The target is a molybdopterin-binding protein from Halobacteria. Its site is an acid-rich surface where a glycine-containing loop lies among helix ends and small hydrophobic patches.

Target sequence: MATDEADGGSGDGGDETADEDATDDEVIGAAVVTVSSTRSLEDDEPGDAVVSAFEDAGHELATRELIESGYDNVQSIVTRLVDRGDVDVVVTTGGTGVSPDDVTLEAISPLLDKELPAFGDLFTRLGYEEVGTGVLCTRTMAGVSDGVPIFCLPAHATATDLATTSIIVPEGPKLVSQAVGDRASPGEVEE

The starting design is a 64-residue minibinder: QSEELKGYKKLIFDSEELKKKFLKVIEILIKKGFKPLKNENGEYVLTAKERAMVKRAYRKYQRQ

Predicted starting complex, target first:
């Protein structure tokens, strides 16, 4: 009986209604991936917006990557990042348009165990306030792969900043916790 | 026994320094009752829930 255990009492008590202000134990590590065959890290305003939003909220940047567009490139890096010990959430920017080379969503969709369609609905609502029906050409996606939330954003710095500061960062710690169950046994690490 | 490995993965690290920090955290959790499985190579393998627990503990003990 090597299960468990076990500080099992802490697994059930969590009914804390969330405040947006996370406690210290809600700091999360973000992996930020820019998918582009033309950008460099010096010229990556959408990625900068994501990184700044996480760091300004007190979260950690576990890694920042820039990769060329491509189905295998995207799928390979995201699969690896999901398994990294310091990554709680993955955010991609780029490759979400409607051209034949825009394959980020197609590459990541098969990796998801669960989809979060409400993210796309919220993104469209926010985008409509910024650009009206111009939001039609934007595609986004959110889901969970093996306990790790993944968010795919377009390569538009303003829209990506808004989605990250208004949705991903505020909801991220709770989502990360829920994606793997409320609490991991043997419960919290405290002293 | 073979069922105990479904959904278990080891964590990946970009550096030996980070790996050592996580191993220290896992050892702390073991002293508190955590009982992780090991694969045939003696490496800890963890469920998604256990990986999340270890990640949260890392941030509390080893600092950002």
């Amino acid at each position: 009986m090597a299960t468990d255990e076990a500080d099992g009492g802490s697994g059930d008590g969590g009914d804390e209604t969330a405040d947006e202000d996370a406690t210290d134990d809600e700091v999360i590590g973000a992996a930020v991936v820019t998918v582009s065959s033309t950008r460099s890290l010096e010229d990556d305003e959408p990625g900068d917006a994501v990184v700044s939003a996480f760091e300004d909220a007190g979260h950690e940047l576990a890694t920042r990557e820039l990769i060329e567009s491509g189905y295998d490139n995207v799928q390979s890096i995201v699969t690896r990042l999901v398994d990294r010990g310091d990554v709680d959430v993955v955010v991609t920017t780029g490759g979400t348009g409607v051209s034949p080379d825009d394959v980020t969503l197609e590459a990541i969709s098969p990796l998801l165990d669960k989809e979060l369609p409400a993210f796309g609905d919220l993104f469209t609502r926010l985008g409509y306030e910024e650009v009206g029906t111009g939001v039609l050409c934007t595609r986004t996606m959110a889901g969970v792969s093996d306990g790790v939330p993944i968010f795919c954003l377009p390569a538009h710095a303003t829209a990506t900043d808004l989605a990250t500061t208004s949705i991903i960062v505020p909801e991220g710690p709770k989502l990360v916790s829920q994606a793997v169950g409320d609490r991991a046994s043997p419960g919290e690490v405290e002293e | 026994q073979s069922e105990e490995l479904k959904g278990y993965k080891k964590l990946i690290f970009d550096s030996e320094e980070l790996k050592k920090k996580f191993l220290k955290v896992i050892e702390i959790l073991i002293k508190k009752g955590f009982k992780p499985l090991k694969n045939e190579n003696g490496e800890y393998v963890l469920t998604a829930k256990e990986r999340a627990m270890v990640k949260r503990a890392y941030r509390k003990y080893q600092r950002q």

All structures and binding outcomes here are computed predictions, and none comes from an assay. Each design alters the running best. Swapped residues belong to the binder, and the partners they touch belong to the target.

## Design 1

Leu18, in the binder's first helix, rests against Asp86. What does Leu18→Ile do?

Prediction: The design ranks about the same, and the running best stays. The pose shifts, Ile18 only grazes Asp86, and binder Phe22 now meets that residue, perhaps compensating.

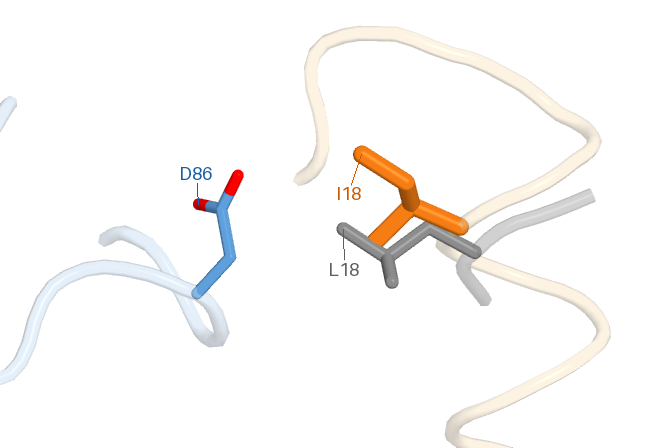
Leu18→Ile beside Asp86, with the old side chain gray, the new one orange and target residues blue. Here and below, any dashes link polar atoms that lie close in one sampled model; the text goes by what most predictions agree on, which may be fewer bonds.

## Design 2

Ala48, in the second helix, just brushes Asp146 and Val180, while terminal Gln64 has no steady partner. How does Ala48→Leu/Gln64→Arg fare?

Prediction: It ranks higher and becomes the running best. Leu48 settles against Val180, Arg64 stays free, and binder Arg59 gains a hydrogen bond to the Val27 backbone. Better hydrophobic coverage of Val180 is a plausible cause, though the swaps are not tested separately.

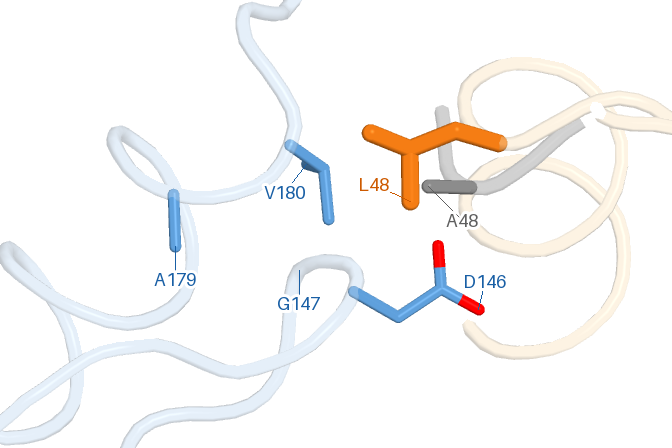
Ala48→Leu with target Asp146, Gly147, Ala179 and Val180.

## Design 3

Phe22, in the first helix, lies against Gly85. What follows from Phe22→Tyr?

Prediction: The swap is computed to be strongly unfavorable and is dropped. No reliable pose emerges. The added hydroxyl may be hard to accommodate near the target loop.

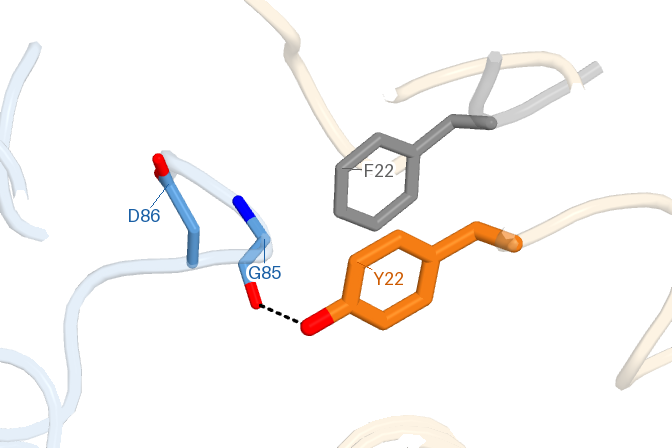
Phe22→Tyr with target Gly85 and Asp86.

## Design 4

In the second helix, Lys55 touches Gly85 and hydrogen-bonds to the Val87 backbone, while Arg63 leans on Val27. What about Lys55→Met/Arg63→Val?

Prediction: This pair ranks far lower and is discarded. The binder cannot be placed with confidence. Methionine cannot donate lysine's hydrogen bond, and valine lacks arginine's reach, so either swap could be responsible.

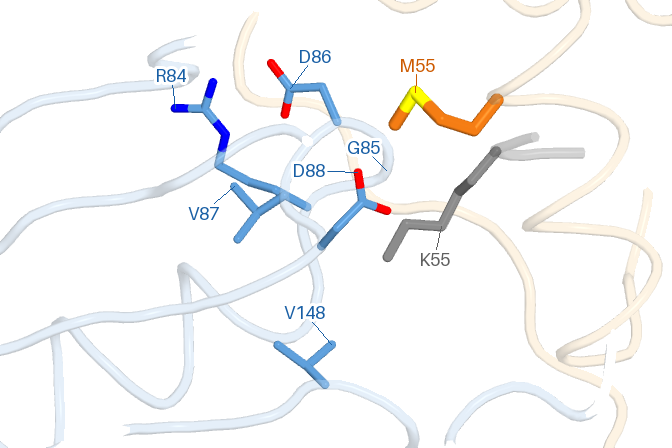
Lys55→Met with target Arg84 through Asp88 and Val148.

## Design 5

Tyr58, in the second helix, makes no lasting target contact. How does Tyr58→Leu compare?

Prediction: The swap is computed to be favorable and is carried forward. Leu58 skims Gly85 in a shifted pose, where binder Phe13 replaces Phe22 against Gly85 and binder Arg59 rests on Val27. The benefit probably comes from this reseating more than from leucine's own contact.

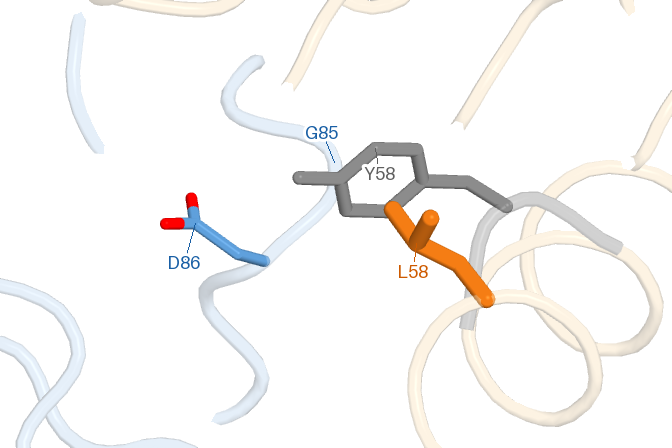
Tyr58→Leu with target Gly85 and Asp86.

## Design 6

Loop residue Phe34 touches Pro186 in the starting design but has no steady partner in the running best. What does Phe34→Tyr do?

Prediction: It ranks higher, giving a new running best. Tyr34 has no steady partner either, so the contacts do not explain the gain.

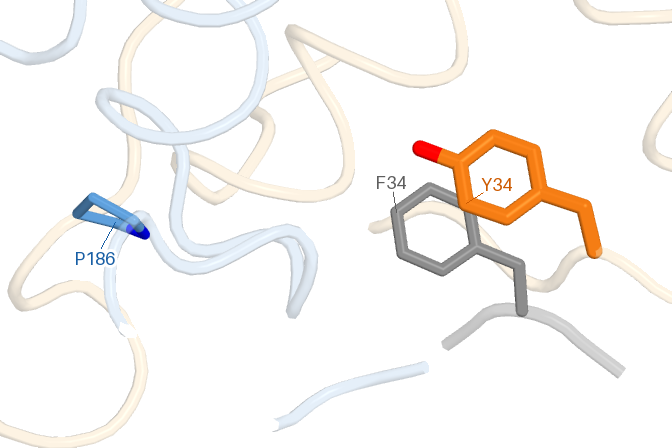
Phe34→Tyr with target Pro186.

## Design 7

Lys49, in the second helix, lightly touches Val180. What happens with Lys49→Glu?

Prediction: The design ranks far lower, so Lys49 stays. Glu49 forms a salt bridge with Arg183, but the pose shifts, and binder Arg59 loses its Glu60 salt bridge and its hydrogen bond to the Asp86 backbone. Those losses may outweigh the new ion pair.

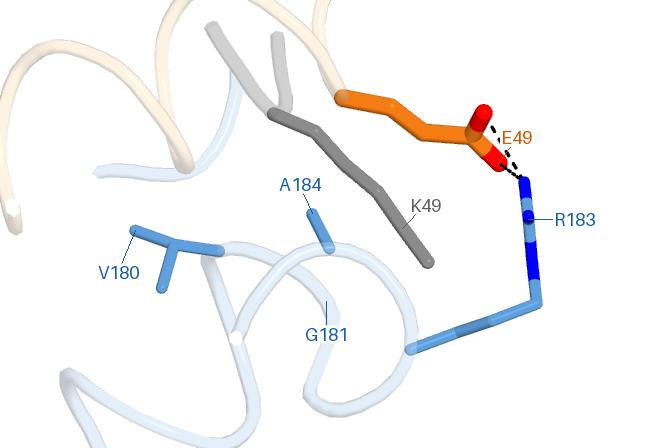
Lys49→Glu with target Val180, Gly181, Arg183 and Ala184.

## Design 8

Loop residue Asp14 lies against Arg84 and forms a salt bridge with it, close to the like-charged Glu65. Leu18 contacts Asp86. How does Asp14→Asn/Leu18→Ala fare?

Prediction: Computed to be strongly unfavorable, the pair is not kept. Asn14 still touches Arg84 without the salt bridge, and Ala18 loses Asp86. As the pose moves, binder Ile12 leaves Arg80, and binder Arg59 loses its bonds to Glu60 and Asp86. Lost charge, lost bulk or both could be the cause.

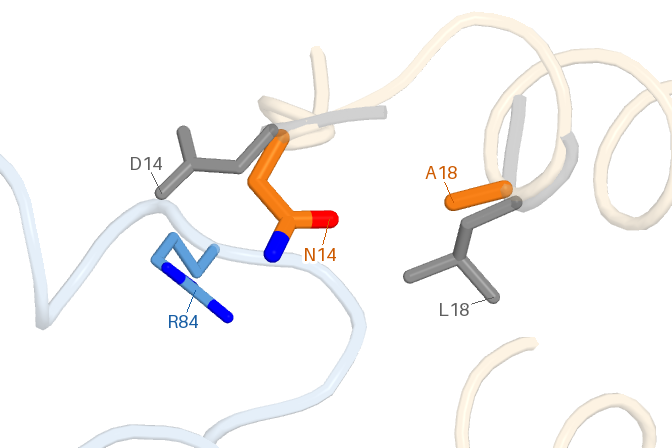
Asp14→Asn/Leu18→Ala with target Arg84, the old binder overlaid on the new pose.

## Design 9

Ile26, in the first helix, has no regular partner, and Lys49 grazes Val180. What comes of Ile26→Val/Lys49→Glu?

Prediction: It ranks lower, leaving the running best in place. Val26 finds no partner, while Glu49 meets Ala184 in an altered pose. Binder Asp14 moves away from Glu65, but binder Arg59 again loses its bonds to Glu60 and Asp86. The resemblance to Design 7 suggests Glu49 is responsible.

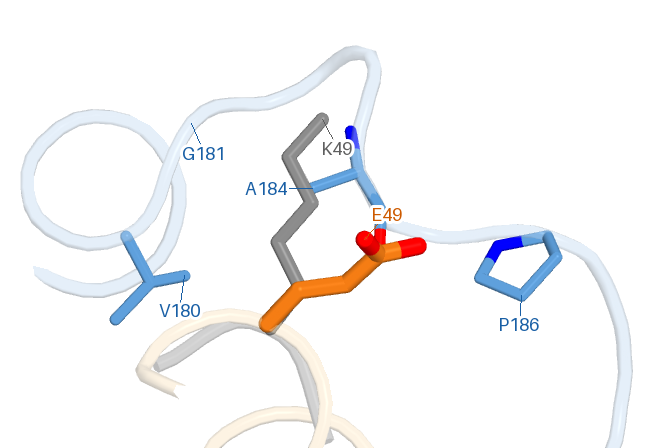
Lys49→Glu with target Val180, Gly181, Ala184 and Pro186.

## Design 10

Tyr34 lacks a steady contact, and Lys49 sits at the edge of Val180. Where does Tyr34→Phe/Lys49→Glu rank?

Prediction: It ranks far lower and is set aside. Phe34 remains unengaged, the pose shifts, and Glu49 only brushes Val180, Arg183 and Ala184. Each swap goes in a direction already computed to be unfavorable. All the Glu49 designs change pose, suggesting that negative charge here unsettles docking on this acidic surface.

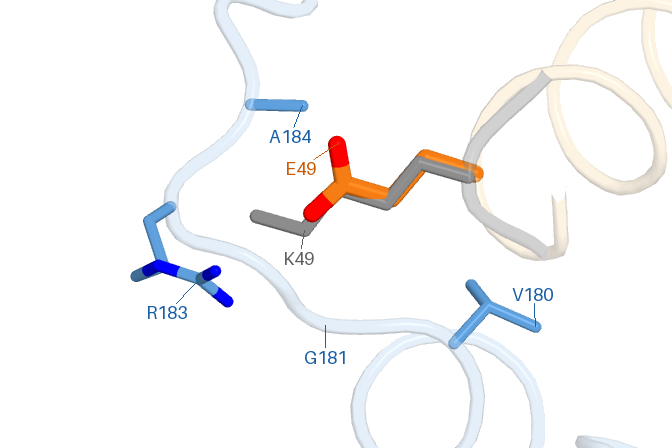
Lys49→Glu with target Val180, Gly181, Arg183 and Ala184.

## Design 11

Neither Thr47, in the loop before the second helix, nor terminal Arg64 holds a target contact. What does Thr47→Asp/Arg64→Gln do?

Prediction: The pair is computed to be favorable and joins the running best. The pose shifts, but neither new residue engages the target, leaving the gain unexplained by contacts. Aspartate might help by capping the start of the helix, though its effect is not isolated.

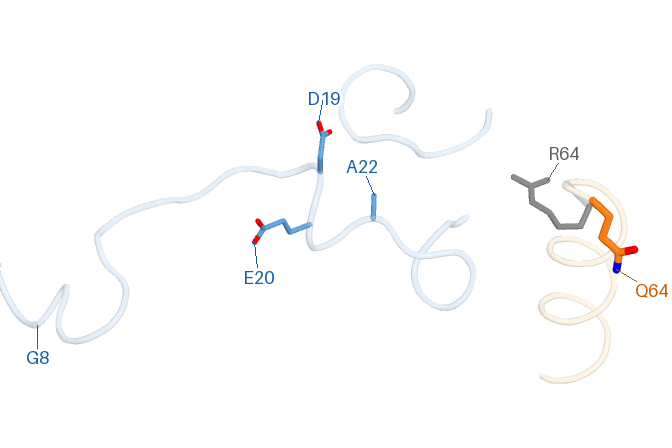
Arg64→Gln with target Gly8, Asp19, Glu20 and Ala22.

## Design 12

Loop residue Leu11 sits against Gly85. What follows from Leu11→Arg?

Prediction: The swap ranks far lower and is rejected. No dependable pose is found. Close packing against glycine probably suits a hydrophobic side chain better than a long, charged one, even on an acidic target.

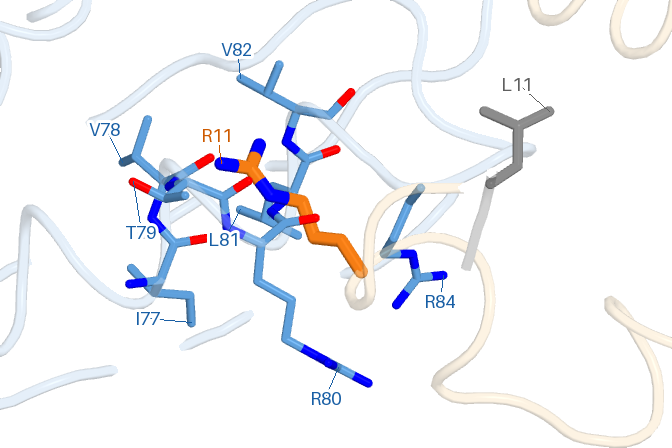
Leu11→Arg overlaid on the earlier design's pose, with target Ile77 through Val82 and Arg84.

## Design 13

Loop residue Ile12 nestles against Arg80, Asp83 and Arg84, and makes backbone-to-backbone hydrogen bonds with Asp83 and Gly85. Asp14, still near Glu65, now forms salt bridges with both arginines. How does Ile12→Asn/Asp14→Glu compare?

Prediction: This combination is computed to be strongly unfavorable and is dropped. Asn12 keeps the backbone bonds but loses the packing, while Glu14 retains both salt bridges and avoids Glu65. The pose shifts, and binder Arg63 leaves Val27. Lost packing at position 12 seems the likeliest cause, though this design alone cannot establish it.

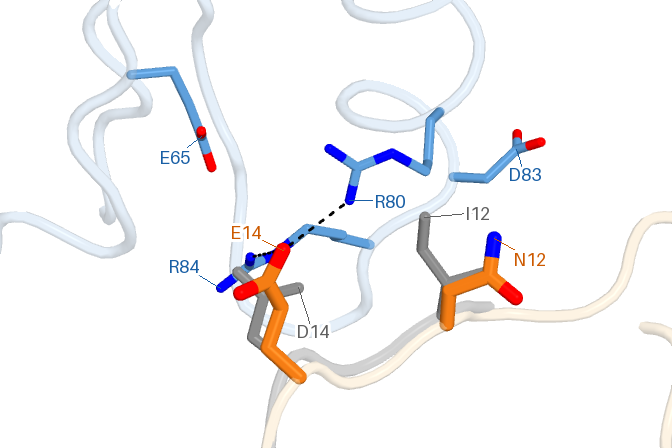
Ile12→Asn/Asp14→Glu with target Glu65, Arg80, Asp83 and Arg84, the old binder overlaid on the new pose.

## Design 14

Asp14 pairs with Arg80 and Arg84, and Arg56, in the second helix, forms a salt bridge with Asp182. What about Asp14→Glu/Arg56→Gln?

Prediction: The design ranks lower, and neither swap is kept. Glu14 touches Arg84 but forms a salt bridge only with Arg80, and Gln56 trades Asp182 for contact with Arg183. Binder Lys32 and Tyr34 reach Pro186, and binder Met53 reaches Ala184. This extra packing apparently fails to make up for the lost salt bridges.

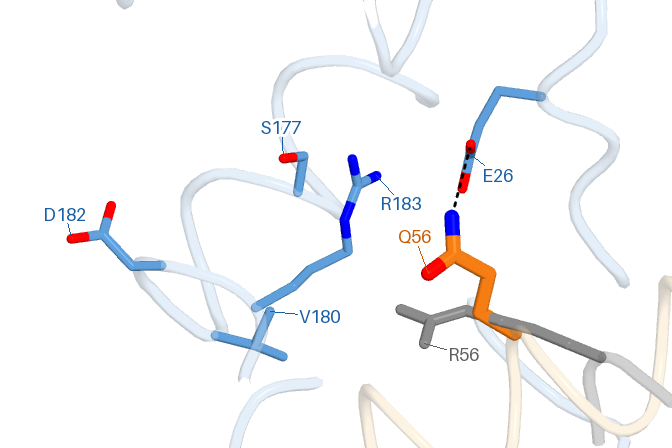
Arg56→Gln with target Glu26, Ser177, Val180, Asp182 and Arg183.

## Design 15

Ile12 lies against Arg80, Asp83 and Arg84, with backbone bonds to Asp83 and Gly85. What does Ile12→Asn do alone?

Prediction: It ranks far lower, so Ile12 stays. The backbone bonds survive while the packing disappears, which suggests that isoleucine's hydrophobic bulk matters. This swap could by itself account for Design 13.

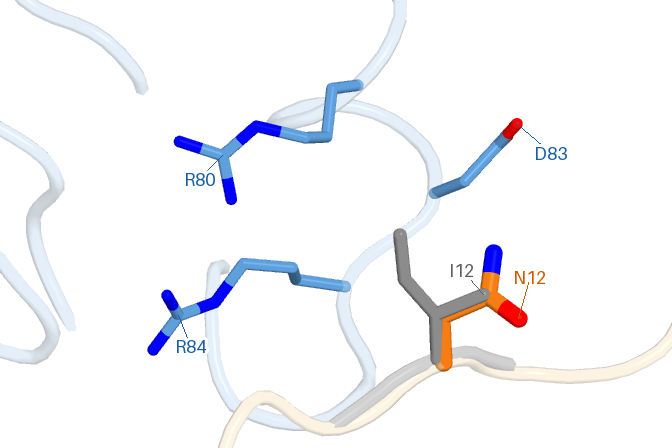
Ile12→Asn with target Arg80, Asp83 and Arg84.

## What the target wants

Design 11 is the overall best and ranks far higher than the start. It carries Phe34→Tyr/Thr47→Asp/Ala48→Leu/Tyr58→Leu, with position 64 back to glutamine, and its interface is confidently predicted.

Final sequence: QSEELKGYKKLIFDSEELKKKFLKVIEILIKKGYKPLKNENGEYVLDLKERAMVKRALRKYQRQ

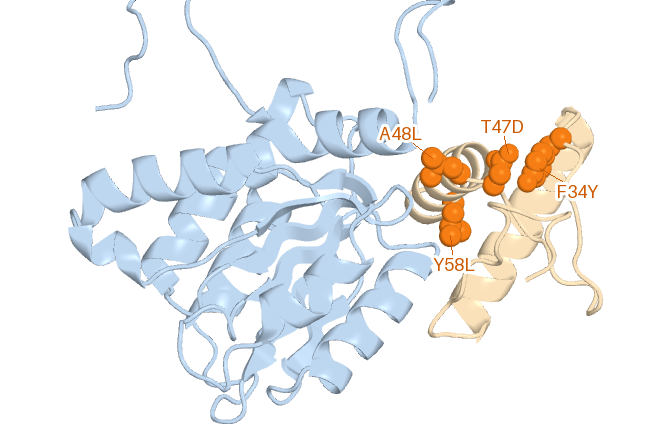
The final complex, with the target pale blue, the binder pale orange and side chains that differ from the start as orange spheres.

The predictions favor hydrophobic side chains around the target's Asp83 to Asp86 stretch. Binder Leu11 and Phe13 cover Gly85, and Ile12 combines packing with backbone hydrogen bonds. Leucine or isoleucine serves at position 18, while Asp14 supplies a negative charge for target Arg80 and Arg84.

Long, positive side chains meet the acidic surroundings. Binder Lys9 pairs with Asp83 and Asp146, Arg51 with Asp146, Arg56 with Asp182, Arg59 with Glu60 and Asp88, and Arg63 with Glu60. Binder Lys55 and Arg59 also hydrogen-bond to the target loop's backbone, while Leu48 and Ala52 cover target Val180. These roles rest on modelled contacts or paired swaps. Binder Leu58 and Tyr34 are each favored despite little or no direct contact.

The predictions argue against arginine at binder position 11, asparagine at 12, tyrosine at 22 and glutamate at 49. They also disfavor the paired swaps that remove the charge of Asp14, Lys55 or Arg56. A new contact is not enough to raise a design's rank, especially when established ones are lost.